# A minibinder against an Agaricomycetes epoxide hydrolase

Target, epoxide hydrolase (possibly a single domain of the enzyme): MADQKYQAVIFDIGGVVMRSPFIAIAAYEQEQGLPENYINCSIVERGSQGSWQTLERGEIELLPFYESFGRDLSDTVNGNKWYEAYCERKGLECPRLPEALDVNGRELFGAMMREAGKYDPHFREAIVRIRAAKKHKVIALTNNFSKINVPQSELEFLGWSDGATPSHLRELFDDFCDSSALGMRKPEAEFYLLACARNQIKPSEAIFLDDIGINLKAAKKLGMDTIREWVMWNNR

Starting design, an 84-residue minibinder: MSNVSGLSEDTQEEFRKYARIFERVKPFLDRDDLDDDEREALRFAIESFSYYENTDDPAERSVAVLLILQQGGALLHLEEKLGQ

The two are predicted to dock like this:
Amino acid sequence: MADQKYQAVIFDIGGVVMRSPFIAIAAYEQEQGLPENYINCSIVERGSQGSWQTLERGEIELLPFYESFGRDLSDTVNGNKWYEAYCERKGLECPRLPEALDVNGRELFGAMMREAGKYDPHFREAIVRIRAAKKHKVIALTNNFSKINVPQSELEFLGWSDGATPSHLRELFDDFCDSSALGMRKPEAEFYLLACARNQIKPSEAIFLDDIGINLKAAKKLGMDTIREWVMWNNR
Amino acid sequence: MSNVSGLSEDTQEEFRKYARIFERVKPFLDRDDLDDDEREALRFAIESFSYYENTDDPAERSVAVLLILQQGGALLHLEEKLGQ
């Protein structure tokens, strides 16, 4: 074994290498007069069978997803319960909550995808340099949409040139592990373990970078070191 | 010789900015008003800069630079909170 602290650096893409689509959610919440984090809480708390999560695993097509995503987020009965619980866990006073919503799933998803599209140039330079030295594996482990079948007219609407994960992004990495292509998503342990096995590394030999706490917790349980990227600070 | 010398001038300036912020915030690890995430972020920044300072291998130092650049958002947040 070499004297290196790590054999691999493993990256999330959104909110780490590129801007987070959840920036558009915060803007939407503000525009609609919704409490901060209301929509995001609804996405997360719905869990593995939610429309967002099924899209990330490649289990639903884009057009049906638009309708079900809108329905999911318009469900104020569950959304309000989840937000009340979120406030209690955080020690926050729960504000007045909406009685009804009519969320357009296509418009919100489109705004999210158009927001996520710019590299952090400093990370790109650093990645290229690490790869050129050929001493560390550079791996992407991303909940993303590379397998999702997209009509050409929707590419322009989503702000995509050649899909959710363009070739110039994928080429930065020794291995690009995409949830929709592999049928697994973070924080499912098997997704991390597959990425490690494909690259002949142990979790204890890797450092994992992500902006989402439950994804970092899952990586820590497997023995990875972790760094959290703070999404709200990327707006600076 | 600095391990950042092979990067663009803009990236080197970004690294130096984060190094200056780190020096200002590192004494405050034990502040009562840090939440768990903030304290963990500062703890990891301490470890990352130690890694940077204590490795002689250029490839390992390049990894340390990446780790430090990745923590820029956390360092800016900590400076705003603790530098007031």

The site on the target includes a helical stretch from His122 to Ala133 and neighbouring strands that carry Val9, Phe11, Ile207, Leu209 and Ile227. Around these lie loop residues, among them Lys5, Lys135, His136 and Trp230. Helix 3 of the binder lies across the site, flanked by helix 2 and by helix 1 with the loop that precedes it.

All structures and changes in binding described here come from computation, not measurement. Each candidate carries one mutation and is compared with its parent, the best design up to that point.

## The edges of the site and the face of helix 3

Glu38Gly removes a side chain in binder helix 2 that only grazes target Trp230. The mutation probably impairs binding severely, and the starting design remains the parent. The candidate cannot be placed on the target with confidence. So faint a contact does not explain so large a loss; more plausibly, the flexibility of glycine destabilizes the helix.

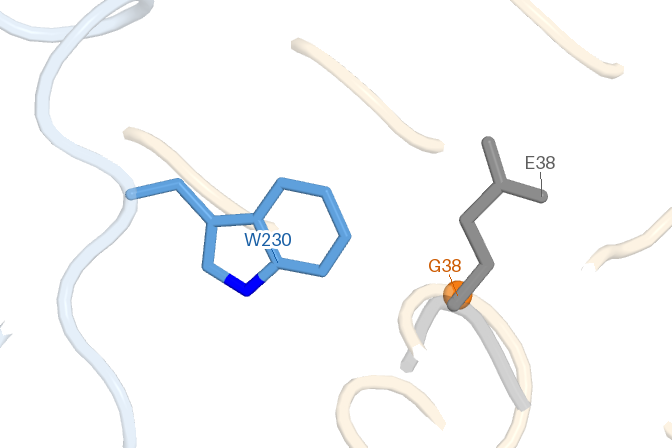
Glu38Gly laid onto the parent's pose, with the old side chain in gray, the new residue in orange and target Trp230 in blue. Here and below, any dashes link polar atoms that lie close in one sampled model; the text follows the consensus of the predictions, so the two can differ.

Asp57Tyr replaces a binder loop residue that forms a salt bridge with target Lys135. The predicted interaction with the target suffers, so Asp57 stays. No reliable pose emerges, but a neutral tyrosine cannot pair with the lysine's charge, which is the likely cost.

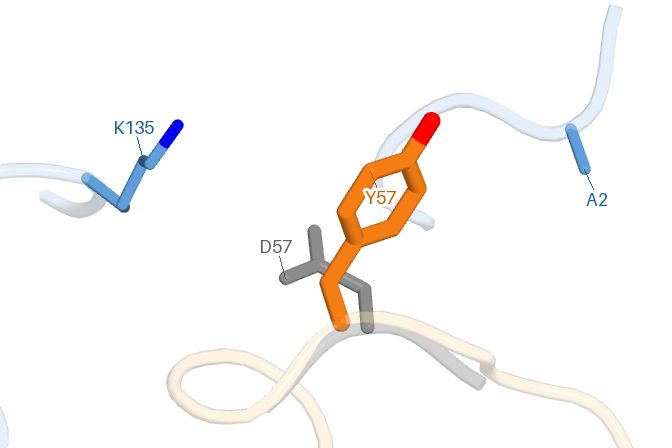
Asp57Tyr with target Ala2 and Lys135.

Leu66Tyr alters a helix 3 residue nestled among target Phe11, Phe123, Ala126 and Ile130. Built from the parent, this candidate is modelled as the weaker binder and is set aside. Its contacts are uncertain. A nonpolar pocket that fits leucine may have neither room for the ring nor a partner for its hydroxyl.

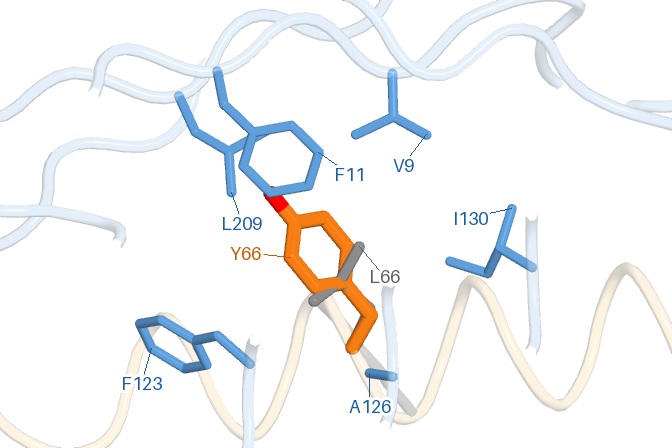
Leu66Tyr superimposed on the parent's pose, among target Val9, Phe11, Phe123, Ala126, Ile130 and Leu209.

Leu69Val shortens the side chain one turn further along, where leucine rests against target His122 and Phe123. With this mutation in the binder, the target is predicted to find it a much looser partner. The complex is too uncertain to inspect. Valine has less reach than leucine and branches next to the backbone, which suits helices poorly, so both packing and helix stability may suffer.

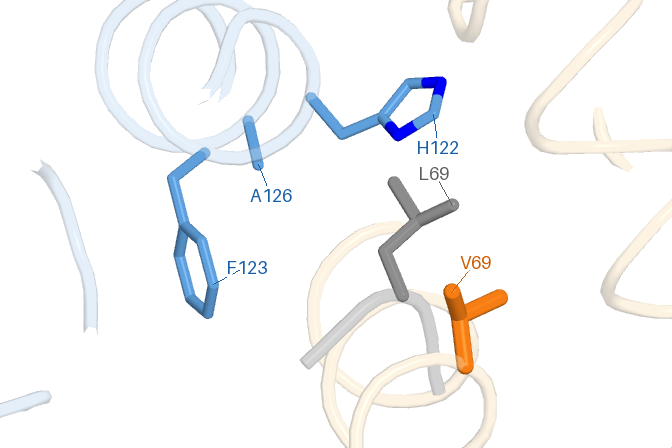
Leu69Val with target His122, Phe123 and Ala126.

His77Gln changes a residue late in helix 3 that lies against target Trp230. One would expect this candidate to bind more weakly than the parent, and His77 is retained. There is no trustworthy pose, though a flexible amide is plausibly a poorer match for the flat indole of tryptophan than the histidine ring is.

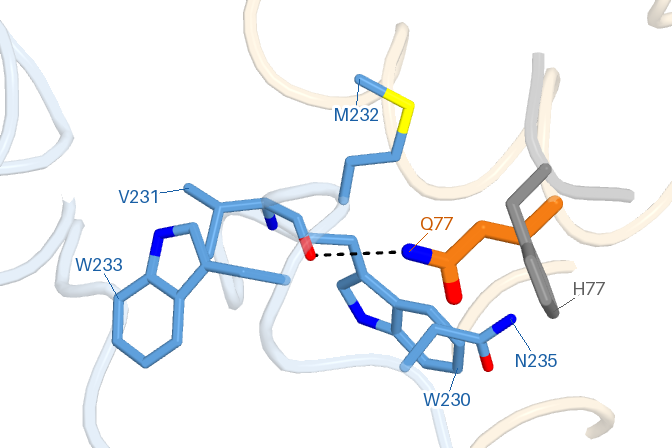
His77Gln with target Trp230, Val231, Met232, Trp233 and Asn235.

## The flanking helices

Glu47Tyr puts an aromatic ring at a helix 2 position that has no consistent contact with the target. According to the prediction, the candidate binds worse than the parent, and it is dropped. It has no well-defined placement, and the parent's contacts offer no explanation for the loss.

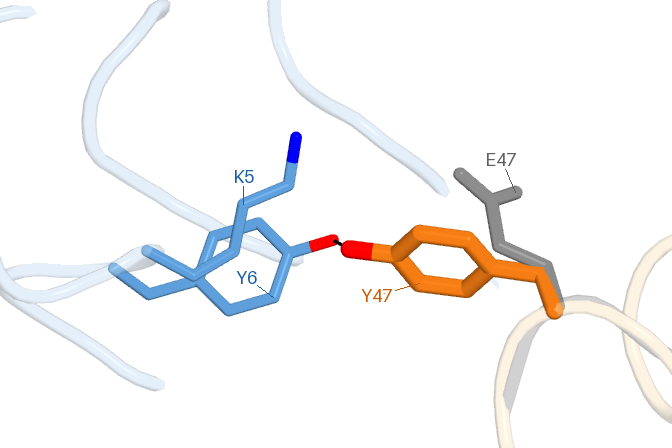
Glu47Tyr with target Lys5 and Tyr6.

Ala41Leu enlarges a helix 2 residue whose methyl group touches target Trp230. This probably impairs binding, so the alanine stays. Where the leucine would sit is unclear, but the gap beside the tryptophan may be too narrow for it.

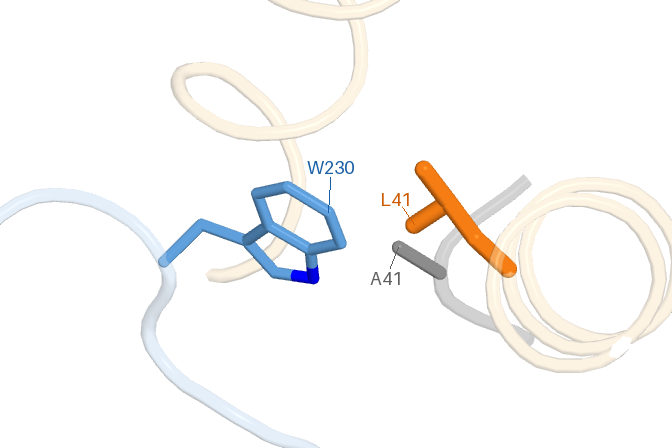
Ala41Leu beside target Trp230.

Glu14Ser shortens a helix 1 side chain that leans on target His122. The computed interaction is essentially unaffected, and the parent is kept. Ser14 still touches the histidine and also hydrogen-bonds to it. Elsewhere, binder Leu69 and Gln70 lose their packing against target Phe123, and Gln70 also stops packing against target Glu229. The gain and the losses may roughly cancel.

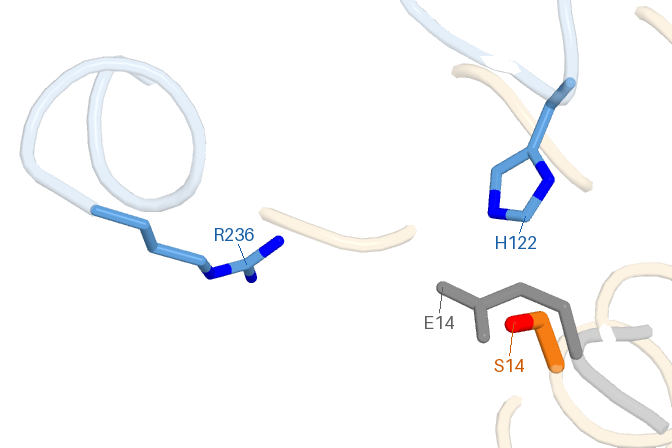
Glu14Ser with target His122 and Arg236.

## Along helix 3 and the loop before helix 1

Leu67Ala trims a helix 3 residue that covers Ile207 and Ile227 on the target's strands. Set against its parent, this candidate is predicted to be by far the weaker binder, and it goes no further. No dependable complex is obtained. Alanine suits a helix well, so the likely cause is the loss of hydrophobic packing over the isoleucines.

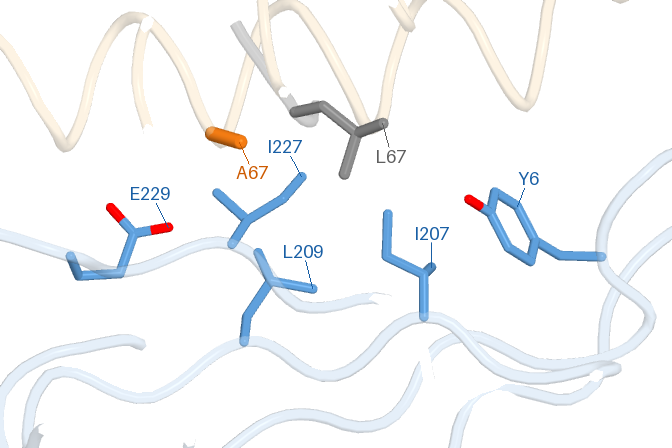
Leu67Ala with target Tyr6, Ile207, Leu209, Ile227 and Glu229.

Glu60Gln neutralizes a residue early in helix 3. The glutamate touches target Gln4 and hydrogen-bonds to target His136 and to the backbone of target Lys5. If glutamine is put here, the target is expected to find the binder a far looser partner. The new contacts cannot be assigned. Because the two side chains are almost the same size, the result points to the carboxylate itself: glutamine lacks its charge and exchanges an acceptor oxygen for a donor group.

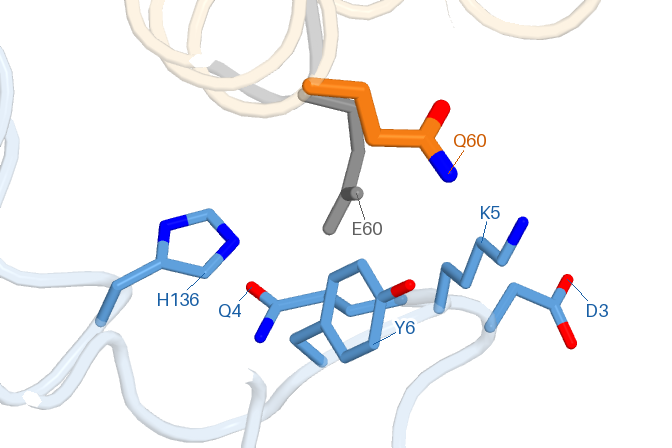
Glu60Gln laid onto the parent's pose, with target Asp3, Gln4, Lys5, Tyr6 and His136.

Ala74Ile adds bulk at a helix 3 position in contact with target Trp230. One would expect this candidate to bind about as tightly as the parent, which stays in place. Ile74 meets the same tryptophan and finds no new partner. There appears to be room for a larger side chain here, but little to gain from it.

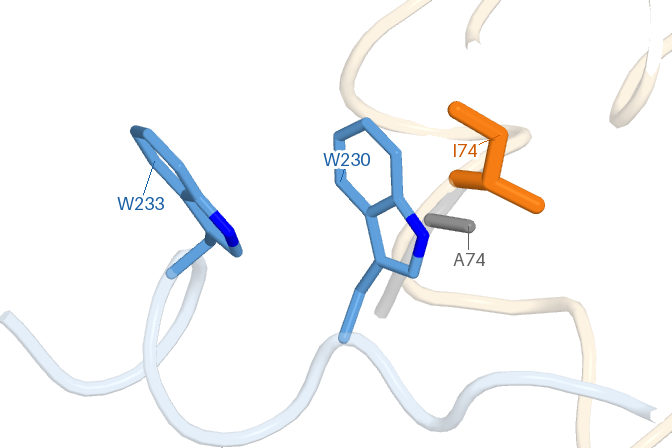
Ala74Ile with target Trp230 and Trp233.

Ser8Asn lies in the binder loop before helix 1, where serine hydrogen-bonds to target Glu125 through both backbone and side chain. The prediction has this candidate binding worse than the parent, so Ser8 remains. Its pose is unresolved. Asparagine can also donate hydrogen bonds, but its extra length may spoil a geometry in which backbone and hydroxyl grip the same carboxylate.

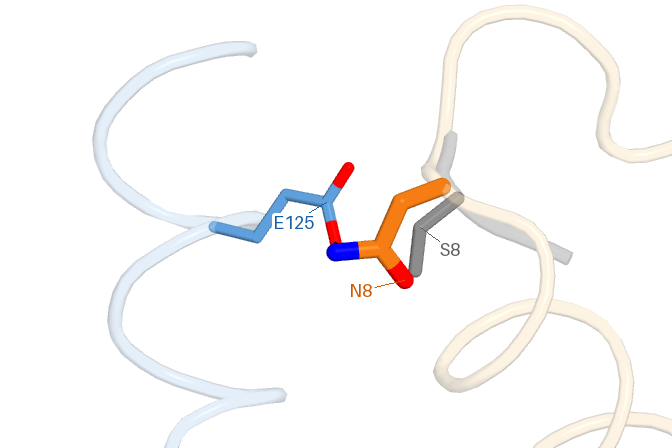
Ser8Asn beside target Glu125.

Glu60Pro returns to the binder glutamate that engages target Gln4, Lys5 and His136. It probably impairs binding greatly, and the starting design is still the parent. No convincing pose is found. Proline may distort the backbone, but glutamine also fares very badly here, so loss of the carboxylate is the simplest explanation for both.

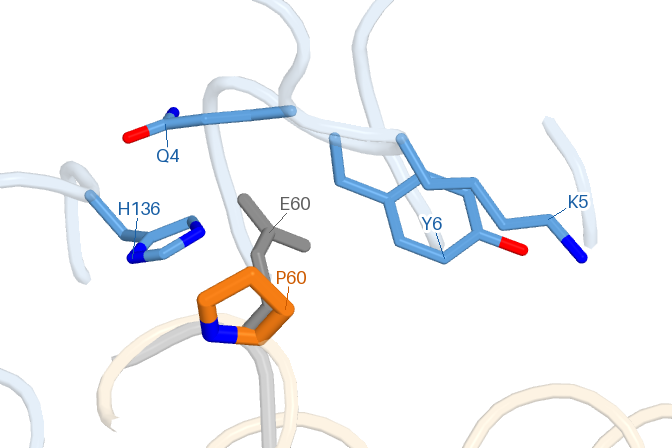
Glu60Pro superimposed on the parent's pose, with target Gln4, Lys5, Tyr6 and His136.

## Around target Glu125 and Arg129

Leu7Trp places a large ring in the loop before helix 1, where leucine lies against target Glu125 and Arg129. The predicted interaction benefits, and this candidate becomes the parent. Trp7 keeps those contacts and also reaches target Ala126, which suggests that the broad indole covers the target helix more fully.

The binder also shifts on the site, and this may contribute. Its Phe44 now meets target Trp230, and its Tyr51 meets target Ile227. At target His122, binder Glu14 trades packing for a hydrogen bond, while binder Thr11 loses contact.

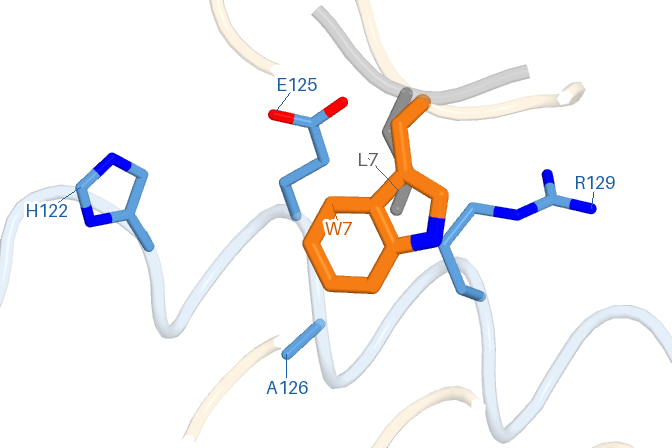
Leu7Trp with target His122, Glu125, Ala126 and Arg129.

Thr11Lys changes a helix 1 residue that, in the Trp7 parent, touches target Glu125 and hydrogen-bonds to it. The candidate built from this parent is computed to be the weaker binder, and Thr11 is kept. Its placement is unreliable. Although lysine could in principle pair with the glutamate, a long, mobile side chain may be a poor substitute for a hydroxyl held close to the backbone.

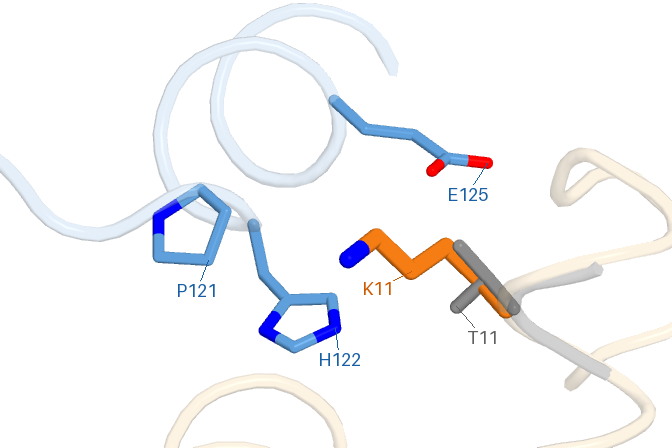
Thr11Lys laid onto the parent's pose, with target Pro121, His122 and Glu125.

Ser62Asp introduces a negative charge into helix 3. The serine contacts target Ile130 in the current parent, whereas in the starting design it hydrogen-bonds to target Arg129. With aspartate engineered in, the target is predicted to find the binder a much tighter partner, and the mutation joins Trp7 in a new parent. Asp62 lies against target Arg129 and forms a salt bridge with it, the likely source of the gain.

The pose moves again. Binder Asp37 pairs with target Arg228, and binder Thr11 regains its hydrogen bond to target His122, where binder Glu14 reverts from hydrogen bonding to packing. The contacts that binder Phe44 and Tyr51 acquire with Leu7Trp disappear.

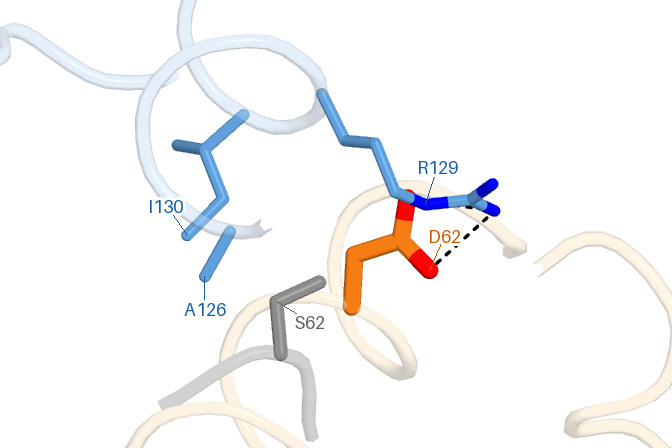
Ser62Asp with target Ala126, Arg129 and Ile130.

## Around target Ile227

Gln70Ala cuts back a helix 3 side chain that sits against target Phe123, Leu209, Ile227 and Glu229. One would expect this candidate to bind more tightly than its parent, and it is carried forward with Trp7 and Asp62. Ala70 touches only target Phe123 and Ile227, while binder Thr11 gains packing against target His122. Burying a polar amide in this largely nonpolar patch may cost more than its contacts return, and alanine also favors the helix.

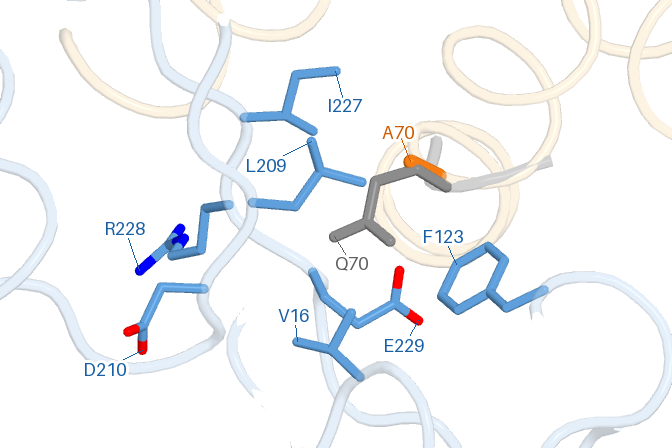
Gln70Ala with nearby target residues, including Phe123, Leu209, Ile227 and Glu229.

Phe44Tyr adds a hydroxyl to a helix 2 ring that rests on target Ile207 and Ile227. According to the prediction, this candidate binds much as the parent does, so Phe44 stays. Tyr44 keeps the contact with target Ile227 but loses the one with Ile207. Either ring seems to supply enough packing here.

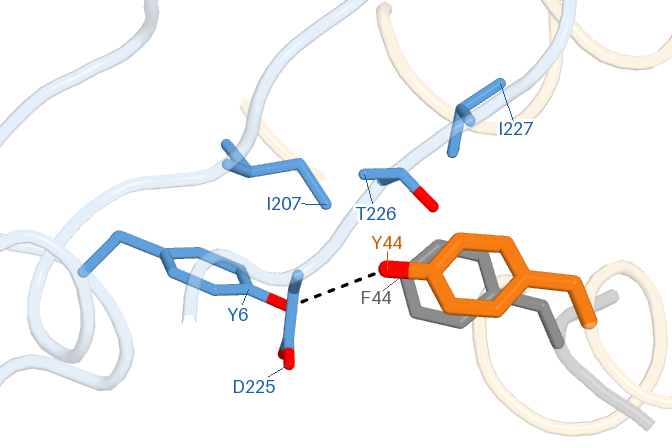
Phe44Tyr with target Tyr6, Ile207, Asp225, Thr226 and Ile227.

## The interface as a whole

The best design overall combines Leu7Trp, Ser62Asp and Gln70Ala. It is predicted to bind far better than the starting design, and its interface is modelled with confidence.

Final design: MSNVSGWSEDTQEEFRKYARIFERVKPFLDRDDLDDDEREALRFAIESFSYYENTDDPAERDVAVLLILAQGGALLHLEEKLGQ

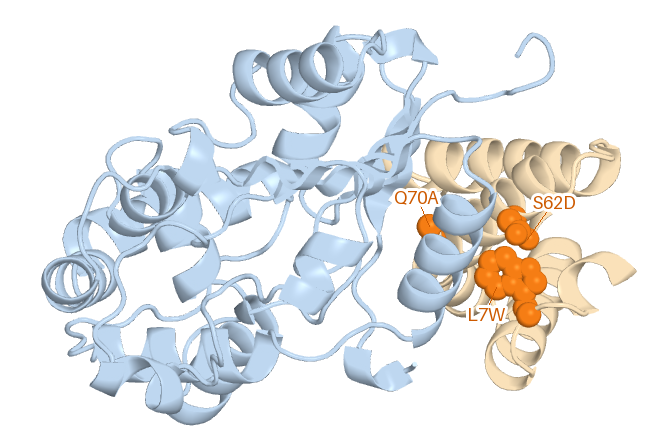
The final complex, with the target in pale blue, the binder in pale orange and the side chains that differ from the start as orange spheres.

The predictions favor a binder whose helix 3 presents a closely fitted nonpolar face. Binder Leu66 fills the pocket around target Phe11, Phe123 and Ile130, Leu67 covers target Ile207 and Ile227, and alanine suits position 70 better than glutamine. Leucine is strongly preferred to valine at 69, although it is not among the final design's contacts. Beside target Trp230, the favored binder residues are Ala41 and His77.

Around this core, the predictions favor acidic side chains on the binder: Asp62 for target Arg129, Asp57 for target Lys135, and Glu60 for target His136 and the Lys5 backbone. Near target Glu125, they favor a broad aromatic ring at binder position 7 and the short hydroxyl side chains of Ser8 and Thr11. Binder positions 14, 44 and 74 tolerate serine, tyrosine and isoleucine respectively, with no clear gain.

The changes they disfavor in the binder are shortening Leu67 or Leu69, adding bulk at 41 or 66, lengthening Ser8 or Thr11, removing the carboxylate at 57 or 60, and exchanging His77 for glutamine. Glycine at 38 and tyrosine at 47 are also predicted to weaken binding, so a position with little target contact is not necessarily free to change.